# Side-chain replacements in an antibody Fv modeled against CyaY

## The starting design

The target was CyaY, an iron-sulfur cluster assembly protein from Gammaproteobacteria. Nothing described here was made or assayed; all structures and effects on binding are computed predictions.

Target sequence: MEAQEFHAKADELFLAIEQWLETESDDIDFESQEGLLTIILPNTQRLIFSRQTSLGEIWLASPQGAYHFQYQNGAWRTRQDQLLLETLVAIVEAQANIRLDLTHFGK

Starting Fv: VH: QVQLQQWGAGLLKPSETLSLTCGVYGESLDDYFWSWVRQPPGKRLEWIGEILPRGLTEYHPSLKSRVTISLDMSKNQFSLNLTSVTAADTAVYFCARIDWDDNRGLDPWGQGTLVTVSS VL: DIQMTQSPSFVSASVGDRVTITCRASQGIEKNLAWYQQKPGKAPKLVIYAASNLESGVPSRFSGSGSGTEFTLTISSLQPEDFATYYCQHNGLQPSFGQGTKLEIK

Predicted structure:
Amino acid sequence: MEAQEFHAKADELFLAIEQWLETESDDIDFESQEGLLTIILPNTQRLIFSRQTSLGEIWLASPQGAYHFQYQNGAWRTRQDQLLLETLVAIVEAQANIRLDLTHFGK
Amino acid sequence: QVQLQQWGAGLLKPSETLSLTCGVYGESLDDYFWSWVRQPPGKRLEWIGEILPRGLTEYHPSLKSRVTISLDMSKNQFSLNLTSVTAADTAVYFCARIDWDDNRGLDPWGQGTLVTVSS
Amino acid sequence: DIQMTQSPSFVSASVGDRVTITCRASQGIEKNLAWYQQKPGKAPKLVIYAASNLESGVPSRFSGSGSGTEFTLTISSLQPEDFATYYCQHNGLQPSFGQGTKLEIK
């Protein structure tokens, strides 16, 4: 994937995640920096998305573990075929008891 | 092969600042997370904190008000500062790489530095 | 944060014995668990990563299993050089270690 295309896909993803989480809960905060999206949960735990442009990957660091996603077959997924959005849903539910509805994503 | 070598003063008086440096050889700081862990004599390993890409940090809540972890990209080093030390901060301090490609955990580790805070 | 609890705290066993050490996480961590061996005066050494993967250079008598909240480290035929303290650790933003299991050879 070309660097320009990677950044376009990553921009689209980060914006969609922010919009989705704002719709799903008033209790989630965000901080954006160049190449980083930090999600702050009500328990003050942080989830950190980072762009790894040289690898064409988006990395997620969370209290439960770290995950590396590549854009393949229309979705961001790990080498073990774990989908980014499903991973995020599971982490947010485990850490904050906030249920996220994937059918609302990207509307 | 990546290697971590650490240095800094090992004997402190109460209220002084602990300052340790970890040099990273064979890899770039950009490729990994970096961590400090300590072990008080005869006790379990205790995570102190870590530094993430672009300099974001996470610290153990009990130490957050006193601890700073920093990167020096030009020297390929990262450091630990812990202010206002007491005898409870006496421990062997380790730097370590967090290898998150396969969720490997901490590998490799520095050799360790015994820091003793006198009473 | 996620707490790690090891059992037993102490094992006394003979060369050739099978030894099993367990580790429990206070909440699910999938397979994000590492096992370390530490000998006196030394830094810990990675033995098992991602719950079940053997680190390069570690003898095949070591194995790990588990997922979610329950994990085990097994040494299938204990050797004299396996005398050490073993720690589990969940691998995440705020990692934590179990209290350790001291393995002593009779």
């Amino acid at each position: 994937m070309e660097a320009q295309e990677f950044h376009a896909k990553a921009d689209e993803l980060f914006l969609a995640i922010e919009q989705w989480l704002e719709t799903e809960s008033d209790d989630i905060d965000f901080e954006s920096q160049e190449g980083l999206l930090t999600i702050i949960l009500p328990n003050t735990q942080r989830l950190i998305f980072s762009r790894q442009t040289s690898l064409g990957e988006i990395w997620l660091a969370s209290p439960q573990g770290a995950y590396h996603f590549q854009y393949q077959n229309g979705a961001w997924r790990t080498r073990q075929d774990q989908l980014l959005l499903e991973t995020l849903v599971a982490i947010v539910e485990a850490q904050a008891n906030i249920r996220l509805d994937l059918t609302h994503f990207g509307k | 092969q990546v290697q971590l070598q650490q240095w800094g003063a090992g004997l402190l008086k109460p209220s002084e600042t602990l300052s340790l440096t970890c040099g990273v050889y064979g890899e770039s700081l950009d490729d990994y997370f970096w961590s400090w862990v300590r072990q008080p004599p005869g006790k379990r390993l205790e995570w102190i904190g870590e530094i993430l890409p672009r300099g974001l940090t996470e610290y153990h809540p009990s130490l957050k008000s006193r601890v700073t972890i920093s990167l020096d990209m030009s020297k390929n080093q990262f450091s630990l500062n812990l202010t206002s030390v007491t005898a409870a901060d006496t421990a062997v301090y380790f730097c370590a790489r967090i290898d998150w490609d396969d969720n490997r955990g901490l590998d490799p580790w520095g050799q360790g530095t015994l820091v003793t805070v006198s009473s | 944060d996620i707490q790690m609890t090891q059992s037993p705290s102490f094992v006394s066993a003979s060369v050739g014995d099978r030894v099993t050490i367990t580790c429990r996480a206070s909440q699910g961590i999938e397979k994000n668990l590492a096992w370390y061996q530490q000998k006196p005066g030394k830094a810990p050494k990675l033995v098992i990563y991602a719950a079940s993967n053997l680190e390069s250079g570690v003898p095949s008598r070591f194995s790990g299993s588990g997922s979610g909240t329950e994990f085990t480290l097994t040494i299938s035929s204990l050797q004299p050089e396996d005398f050490a303290t073993y720690y589990c650790q969940h691998n995440g933003l705020q990692p934590s270690f179990g209290q350790g299991t001291k393995l002593e050879i009779k």

Binder residues carry H: or L: for the heavy or light chain, and target residues have no prefix. Numbering is sequential along each chain and follows no antibody scheme.

The Fv lay across the target's β-sheet and an adjoining loop. In CDR-H2, H:Leu52 and H:Leu56 covered a hydrophobic patch at Leu36 and Ile48, while H:Glu58 formed a salt bridge with Arg46. CDR-H3 reached Trp59, Ala66 and His68. The light chain met the Pro63–Gly65 loop and inserted L:Leu93 beside Ile48 and Ala61. Each variant was built from, and compared with, the best design up to that point, called the working design.

## H:Leu52→Met and L:Gly92→Ser

H:Leu52 rested against Ile48, and L:Gly92, in CDR-L3, lay just within reach of Ser62, Pro63 and Gly65. The pair of replacements was predicted to be harmful. No reliable pose emerged, and a more flexible side chain on Ile48 or added bulk beside the loop could each have been responsible.

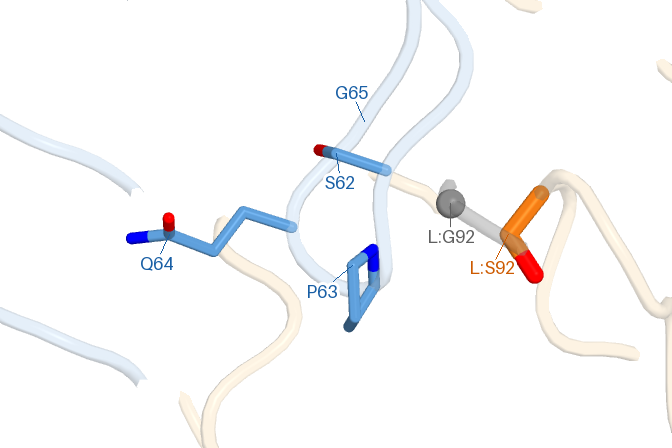
L:Gly92→Ser beside target residues Ser62 to Gly65, with the old side chain in gray, the new one in orange and the target's residues in blue. Only one of the repeated predictions is pictured each time, with dashes for its possible hydrogen bonds; the discussion ignores those that don't recur across predictions.

## L:Ile29→Arg

L:Ile29, in CDR-L1, only grazed Gln64. Arginine here was expected to reduce affinity, and the complex could not be modeled with confidence. This position usually helps anchor CDR-L1 against the antibody's core, so a long, charged side chain may have unsettled the loop.

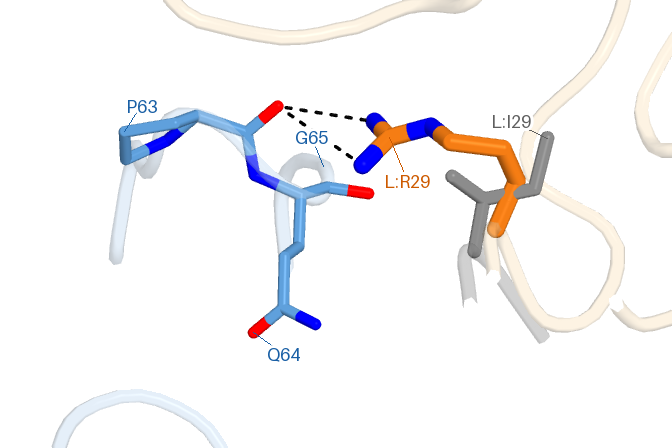
L:Ile29→Arg near Pro63, Gln64 and Gly65.

## L:Gly92→Tyr

This variant changed only the glycine bordering Ser62, Pro63 and Gly65. The prediction was strongly harmful, with no dependable binding pose. Glycine probably let CDR-L3 approach the target's backbone more closely than an aromatic ring would allow.

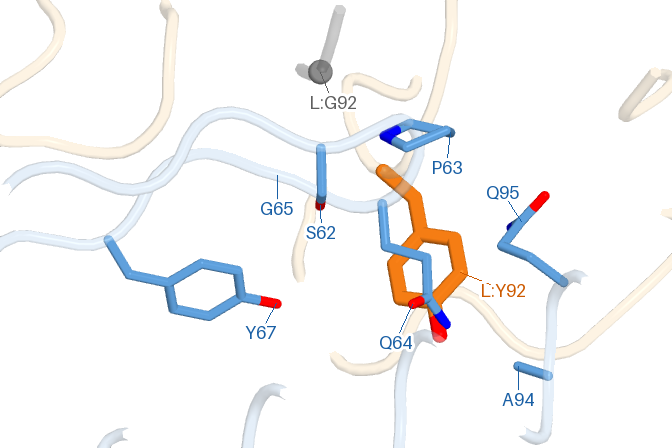
L:Gly92→Tyr laid onto the earlier design's pose, with Ser62 to Gly65, Tyr67, Ala94 and Gln95.

## H:Leu52→Gln

H:Leu52, the neighbor of Ile48, was replaced on its own. Reduced affinity was expected, and the placement of the Fv became uncertain. A polar amide was probably a poor partner for isoleucine, which offers no side-chain hydrogen bond in return for the water displaced.

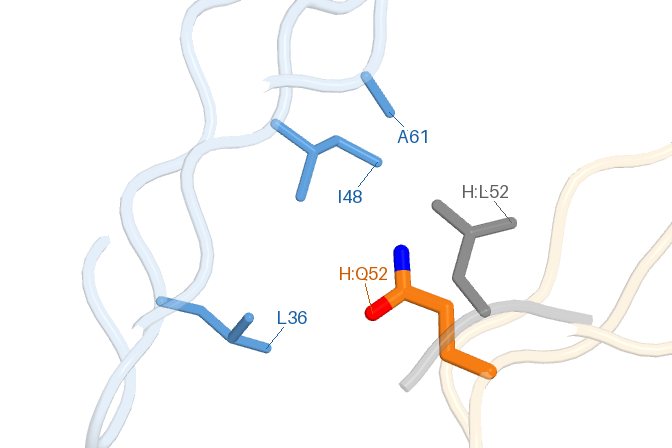
H:Leu52→Gln laid onto the earlier design's pose, near Leu36, Ile48 and Ala61.

## H:Leu56→Phe and L:Asn32→Asp

H:Leu56 lay against Leu36 and Ile48. L:Asn32, in CDR-L1, touched Gly65 and hydrogen-bonded to the backbone of Gln64. Together the replacements were predicted to be harmful, and they yielded no trustworthy pose. Aspartate cannot donate a hydrogen bond to a backbone carbonyl as asparagine can, although the larger phenylalanine may also have contributed.

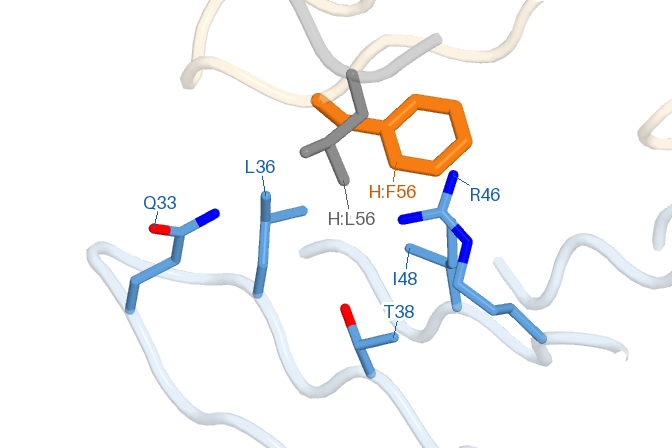
H:Leu56→Phe among Gln33, Leu36, Thr38, Arg46 and Ile48.

## H:Leu56→Asn and L:Gln94→Pro

Here the leucine covering Leu36 and Ile48 was replaced along with L:Gln94, a CDR-L3 residue that brushed Gln45. This variant was expected to reduce affinity. Its binding mode was unresolved; asparagine may have covered Leu36 poorly, or proline may have distorted CDR-L3.

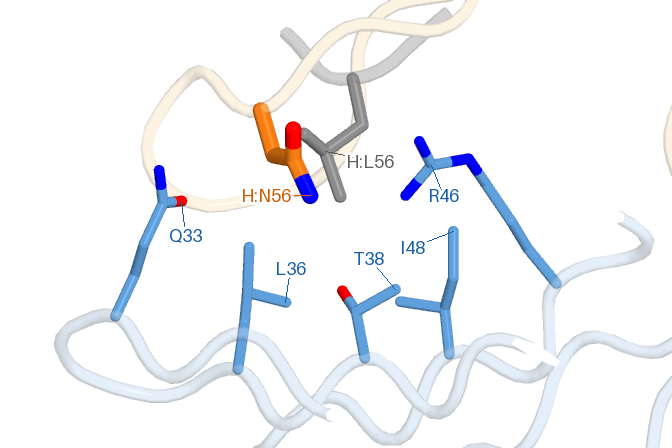
H:Leu56→Asn facing Gln33, Leu36, Thr38, Arg46 and Ile48.

## L:Leu93→Val

L:Leu93 nestled among Arg46, Ile48, Ala61 and Ser62, with a main-chain hydrogen bond to Ser62. Valine was expected to enhance affinity, and this variant became the working design.

Valine kept the contacts with Arg46, Ile48 and Ala61 but gave up Ser62, and the pose shifted. H:Asn103 now met Gly65, L:Ile2 met Gln45, and the backbone of L:Gly28 hydrogen-bonded to Gln95 in a target helix. The shorter side chain apparently let the Fv settle into a broader fit.

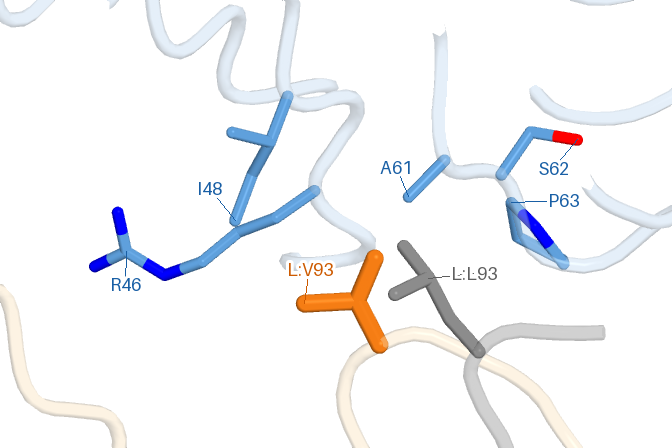
L:Leu93→Val with Arg46, Ile48, Ala61, Ser62 and Pro63.

## H:Leu56→His and L:Gln27→Asn

In the shifted pose H:Leu56 leaned on Leu36, while L:Gln27, in CDR-L1, skimmed Asn43, Gln45 and Gln95. The combination was predicted to be helpful, and both replacements were carried forward.

Histidine retained Leu36 and also touched and hydrogen-bonded to Gln33. L:Asn27 stayed peripheral, and H:Asn103 lost Gly65. A ring with polar nitrogens plausibly suited this boundary between hydrophobic and polar surface, though its effect was not isolated.

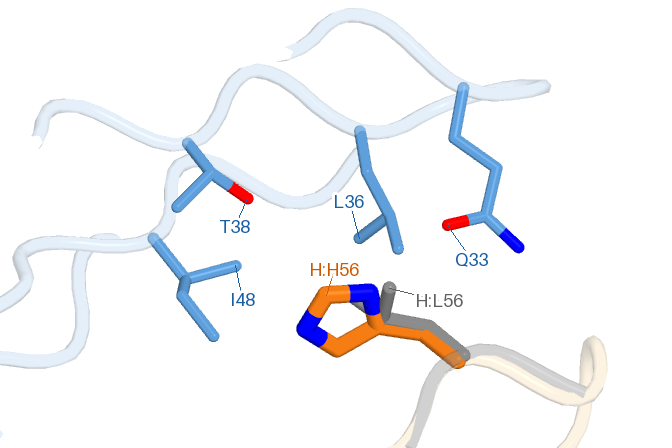
H:Leu56→His beside Gln33, Leu36, Thr38 and Ile48.

## H:His56→Ser and L:Gly92→Leu

H:His56 spanned Gln33 and Leu36, and L:Gly92 sat at the edge of Ser62 and Pro63. A large reduction in affinity was expected from replacing both. The model gave no credible pose. Bulk at L:92 again seemed a likely cause, possibly compounded by serine's short reach.

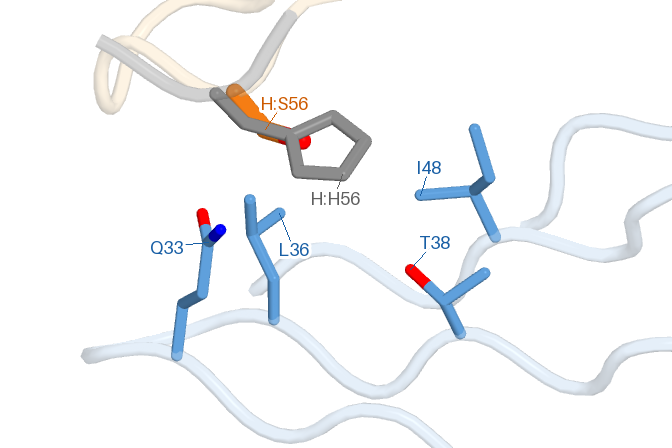
H:His56→Ser near Gln33, Leu36, Thr38 and Ile48.

## H:Leu52→Phe and L:Asn27→His

H:Leu52 by now contacted Leu36, and L:Asn27 lay loosely beside Asn43 and Gln95. These replacements were predicted to be harmless but of no clear benefit, so the working design stayed unchanged.

Phenylalanine covered both Leu36 and Ile48, and L:His27 rested on Gln95. Other contacts formed with Asn43, Pro63 and Gly65. However, H:His56 loosened against Gln33, H:Asp101 left Trp59, and L:Glu30 lost its hydrogen bond to Gln64. Gains and losses may have canceled.

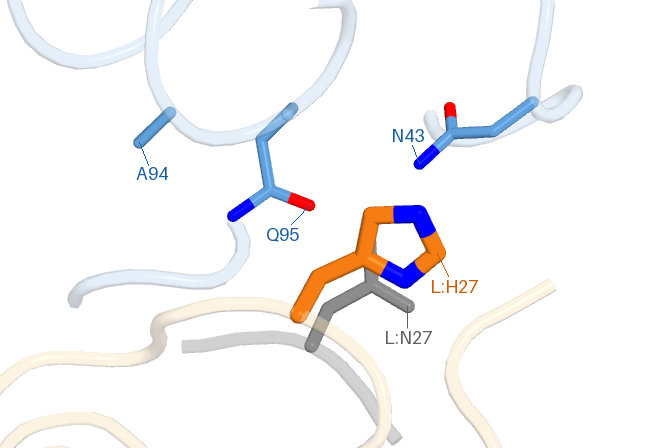
L:Asn27→His with Asn43, Ala94 and Gln95.

## H:Arg54→Asn

H:Arg54, in CDR-H2, made only glancing contact with Gln33. Its replacement was nonetheless predicted to be harmful. Asparagine lay lightly against Glu34, Gly35 and Leu36, and H:Asp101 lost Trp59. The contacts explained little, but arginine's charge may have complemented this acidic stretch of the target.

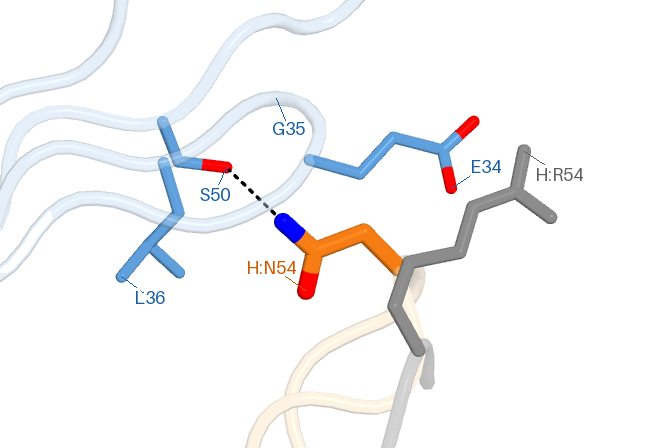
H:Arg54→Asn near Glu34, Gly35, Leu36 and Ser50.

## H:His56→Gly and H:Glu58→Asp

H:His56 engaged Gln33 and Leu36, while H:Glu58 lay along Arg46 and Ile48 and paired with the arginine's charge. Shortening both was expected to reduce affinity.

Glycine scarcely reached the histidine's partners, and aspartate kept the salt bridge but lost Ile48. New interactions, including a salt bridge from H:Lys64 to Glu31 and a backbone hydrogen bond from H:Thr57 to Gln33, apparently did not make up for the uncovered hydrophobic surface.

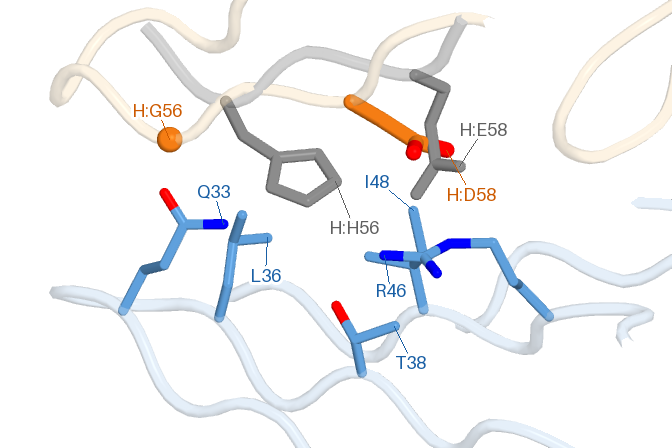
H:Glu58→Asp and H:His56→Gly over Gln33, Leu36, Thr38, Arg46 and Ile48.

## L:Asn32→Tyr and L:Gln94→Tyr

L:Asn32 now hydrogen-bonded to the backbone of Pro63 and fitted against Gln64 and Gly65; L:Gln94 was marginally in touch with Thr44 and Arg46. The tyrosines were predicted to be very harmful, and no convincing complex was obtained. Losing asparagine's close fit to the loop was a plausible cause, but L:94 could not be excluded.

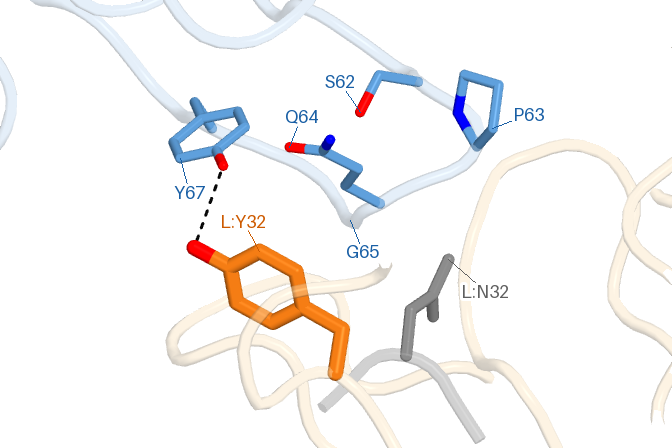
L:Asn32→Tyr beside Ser62 to Gly65 and Tyr67.

## H:Glu58→Asp and L:Val93→Trp

Both original residues contacted Arg46 and Ile48, with H:Glu58 supplying the salt bridge and L:Val93 also reaching Ala61. The variant was expected to reduce affinity sharply.

Tryptophan stayed on Arg46 and Ile48 but lost Ala61. The salt bridge disappeared, as did the contact of H:Asp101 with Trp59. The large ring may have propped the surfaces apart where aspartate was already short of reach.

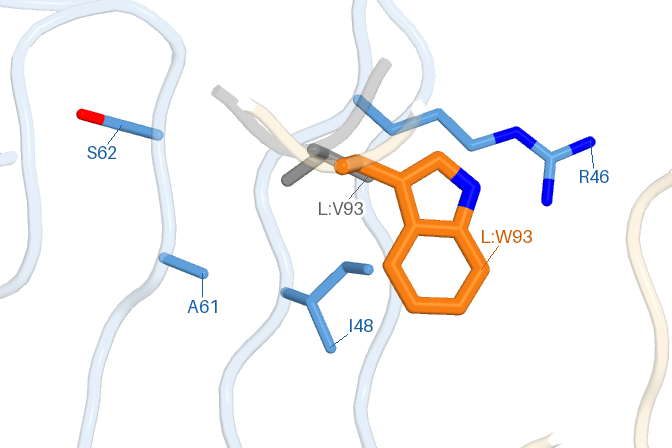
L:Val93→Trp against Arg46, Ile48, Ala61 and Ser62.

## H:Glu58→Asp and H:Asp101→Gly

The glutamate paired with Arg46 was replaced together with H:Asp101, which lay against Trp59 and His68 in CDR-H3. A strongly harmful effect was predicted.

H:Asp58 hardly touched Arg46 and formed no salt bridge, while glycine retained only a faint contact with His68. L:Ile29 gained Pro63, but weakening two separate parts of the heavy-chain interface probably outweighed this.

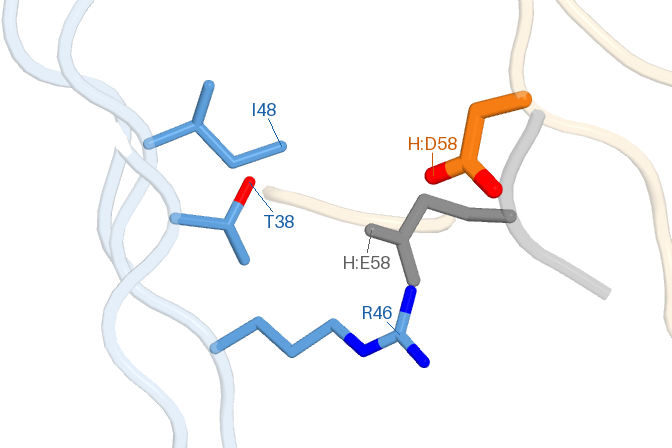
H:Glu58→Asp with Thr38, Arg46 and Ile48.

## L:Gly28→Lys and L:Glu30→Asp

In CDR-L1, the backbone of L:Gly28 hydrogen-bonded to Gln95, and L:Glu30 touched and hydrogen-bonded to Gln64. Affinity was expected to remain about the same, and neither replacement was kept.

Lysine preserved the backbone bond and reached Ala94, and L:Asn27 bonded to the backbone of Gln95. Aspartate still touched Gln64 but lost its hydrogen bond, and H:His56 eased away from Gln33. The exchange appeared roughly even.

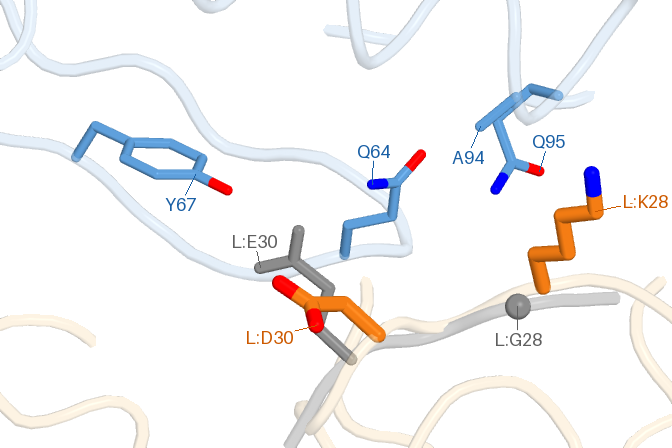
L:Gly28→Lys and L:Glu30→Asp near Gln64, Tyr67, Ala94 and Gln95.

## H:Asp101→Tyr and L:Ile29→Leu

H:Asp101 contacted Trp59 and His68, whereas L:Ile29 only bordered Pro63 and Gln64. This pair was expected to enhance affinity and entered the working design.

Tyrosine lay against Trp59, and leucine settled on Pro63. Hydrogen bonds formed from the H:Trp100 backbone to His68 and from L:Glu30 to Tyr67, while H:Leu52 left Leu36 and L:His90 left Pro63. An aromatic ring probably suited tryptophan better than a carboxylate did, and leucine kept L:29 hydrophobic, but their contributions were not separated.

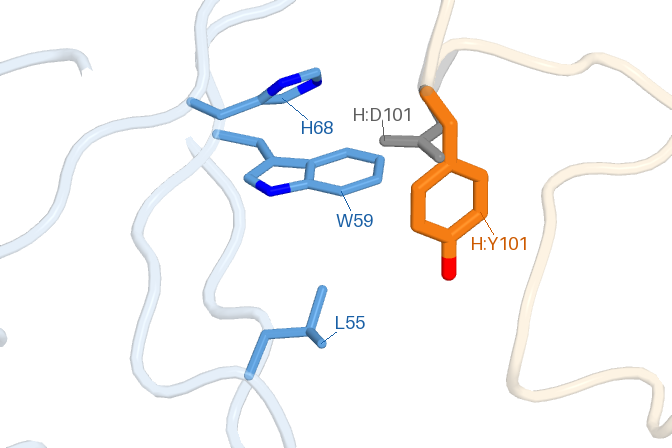
H:Asp101→Tyr with Leu55, Trp59 and His68.

## The resulting design

The best design overall combined H:Leu56→His, H:Asp101→Tyr, L:Gln27→Asn, L:Ile29→Leu and L:Leu93→Val. Its interface was modeled with confidence, and it was expected to have much higher affinity than the starting design.

Final Fv: VH: QVQLQQWGAGLLKPSETLSLTCGVYGESLDDYFWSWVRQPPGKRLEWIGEILPRGHTEYHPSLKSRVTISLDMSKNQFSLNLTSVTAADTAVYFCARIDWYDNRGLDPWGQGTLVTVSS VL: DIQMTQSPSFVSASVGDRVTITCRASNGLEKNLAWYQQKPGKAPKLVIYAASNLESGVPSRFSGSGSGTEFTLTISSLQPEDFATYYCQHNGVQPSFGQGTKLEIK

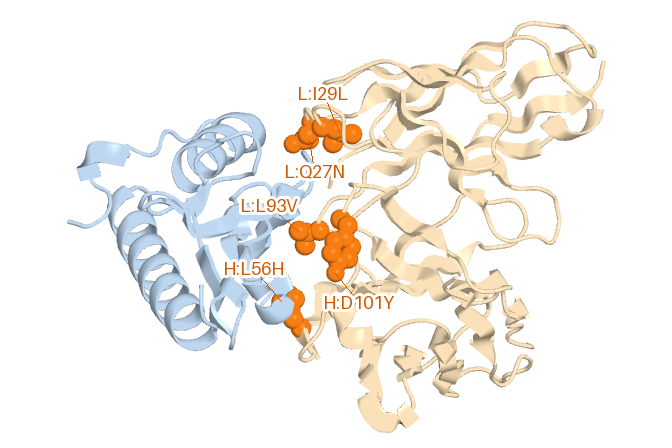
The whole final complex, with the target in pale blue, the binder in pale orange and the side chains that differ from the start as orange spheres.

## What the predictions favored

On the β-sheet, the predictions favored a compact valine at L:93 against Arg46, Ile48 and Ala61, the only replacement that helped in isolation. Beside it, glutamate at H:58 was long enough both to pair with Arg46 and to cover Ile48. Histidine at H:56 served the mixed surface of Gln33 and Leu36, and the aromatic H:Trp100 and H:Tyr101 covered Ala61, Ala66 and Trp59.

Along the Pro63–Gly65 loop, the favored arrangement was glycine at L:92, a hydrophobic residue at L:29, and hydrogen bonds from L:Asn32 to the backbone and from L:Glu30 to Gln64 and Tyr67. Positions L:27 and L:28, near Gln95, appeared more tolerant.

The clearest things to avoid were bulk at L:92, arginine at L:29, glutamine at H:52 and asparagine in place of H:Arg54. Aspartate at H:58, tryptophan at L:93, small residues at H:56 or H:101, and replacements of L:Asn32 or L:Gln94 were also disfavored, though each was seen only alongside another change.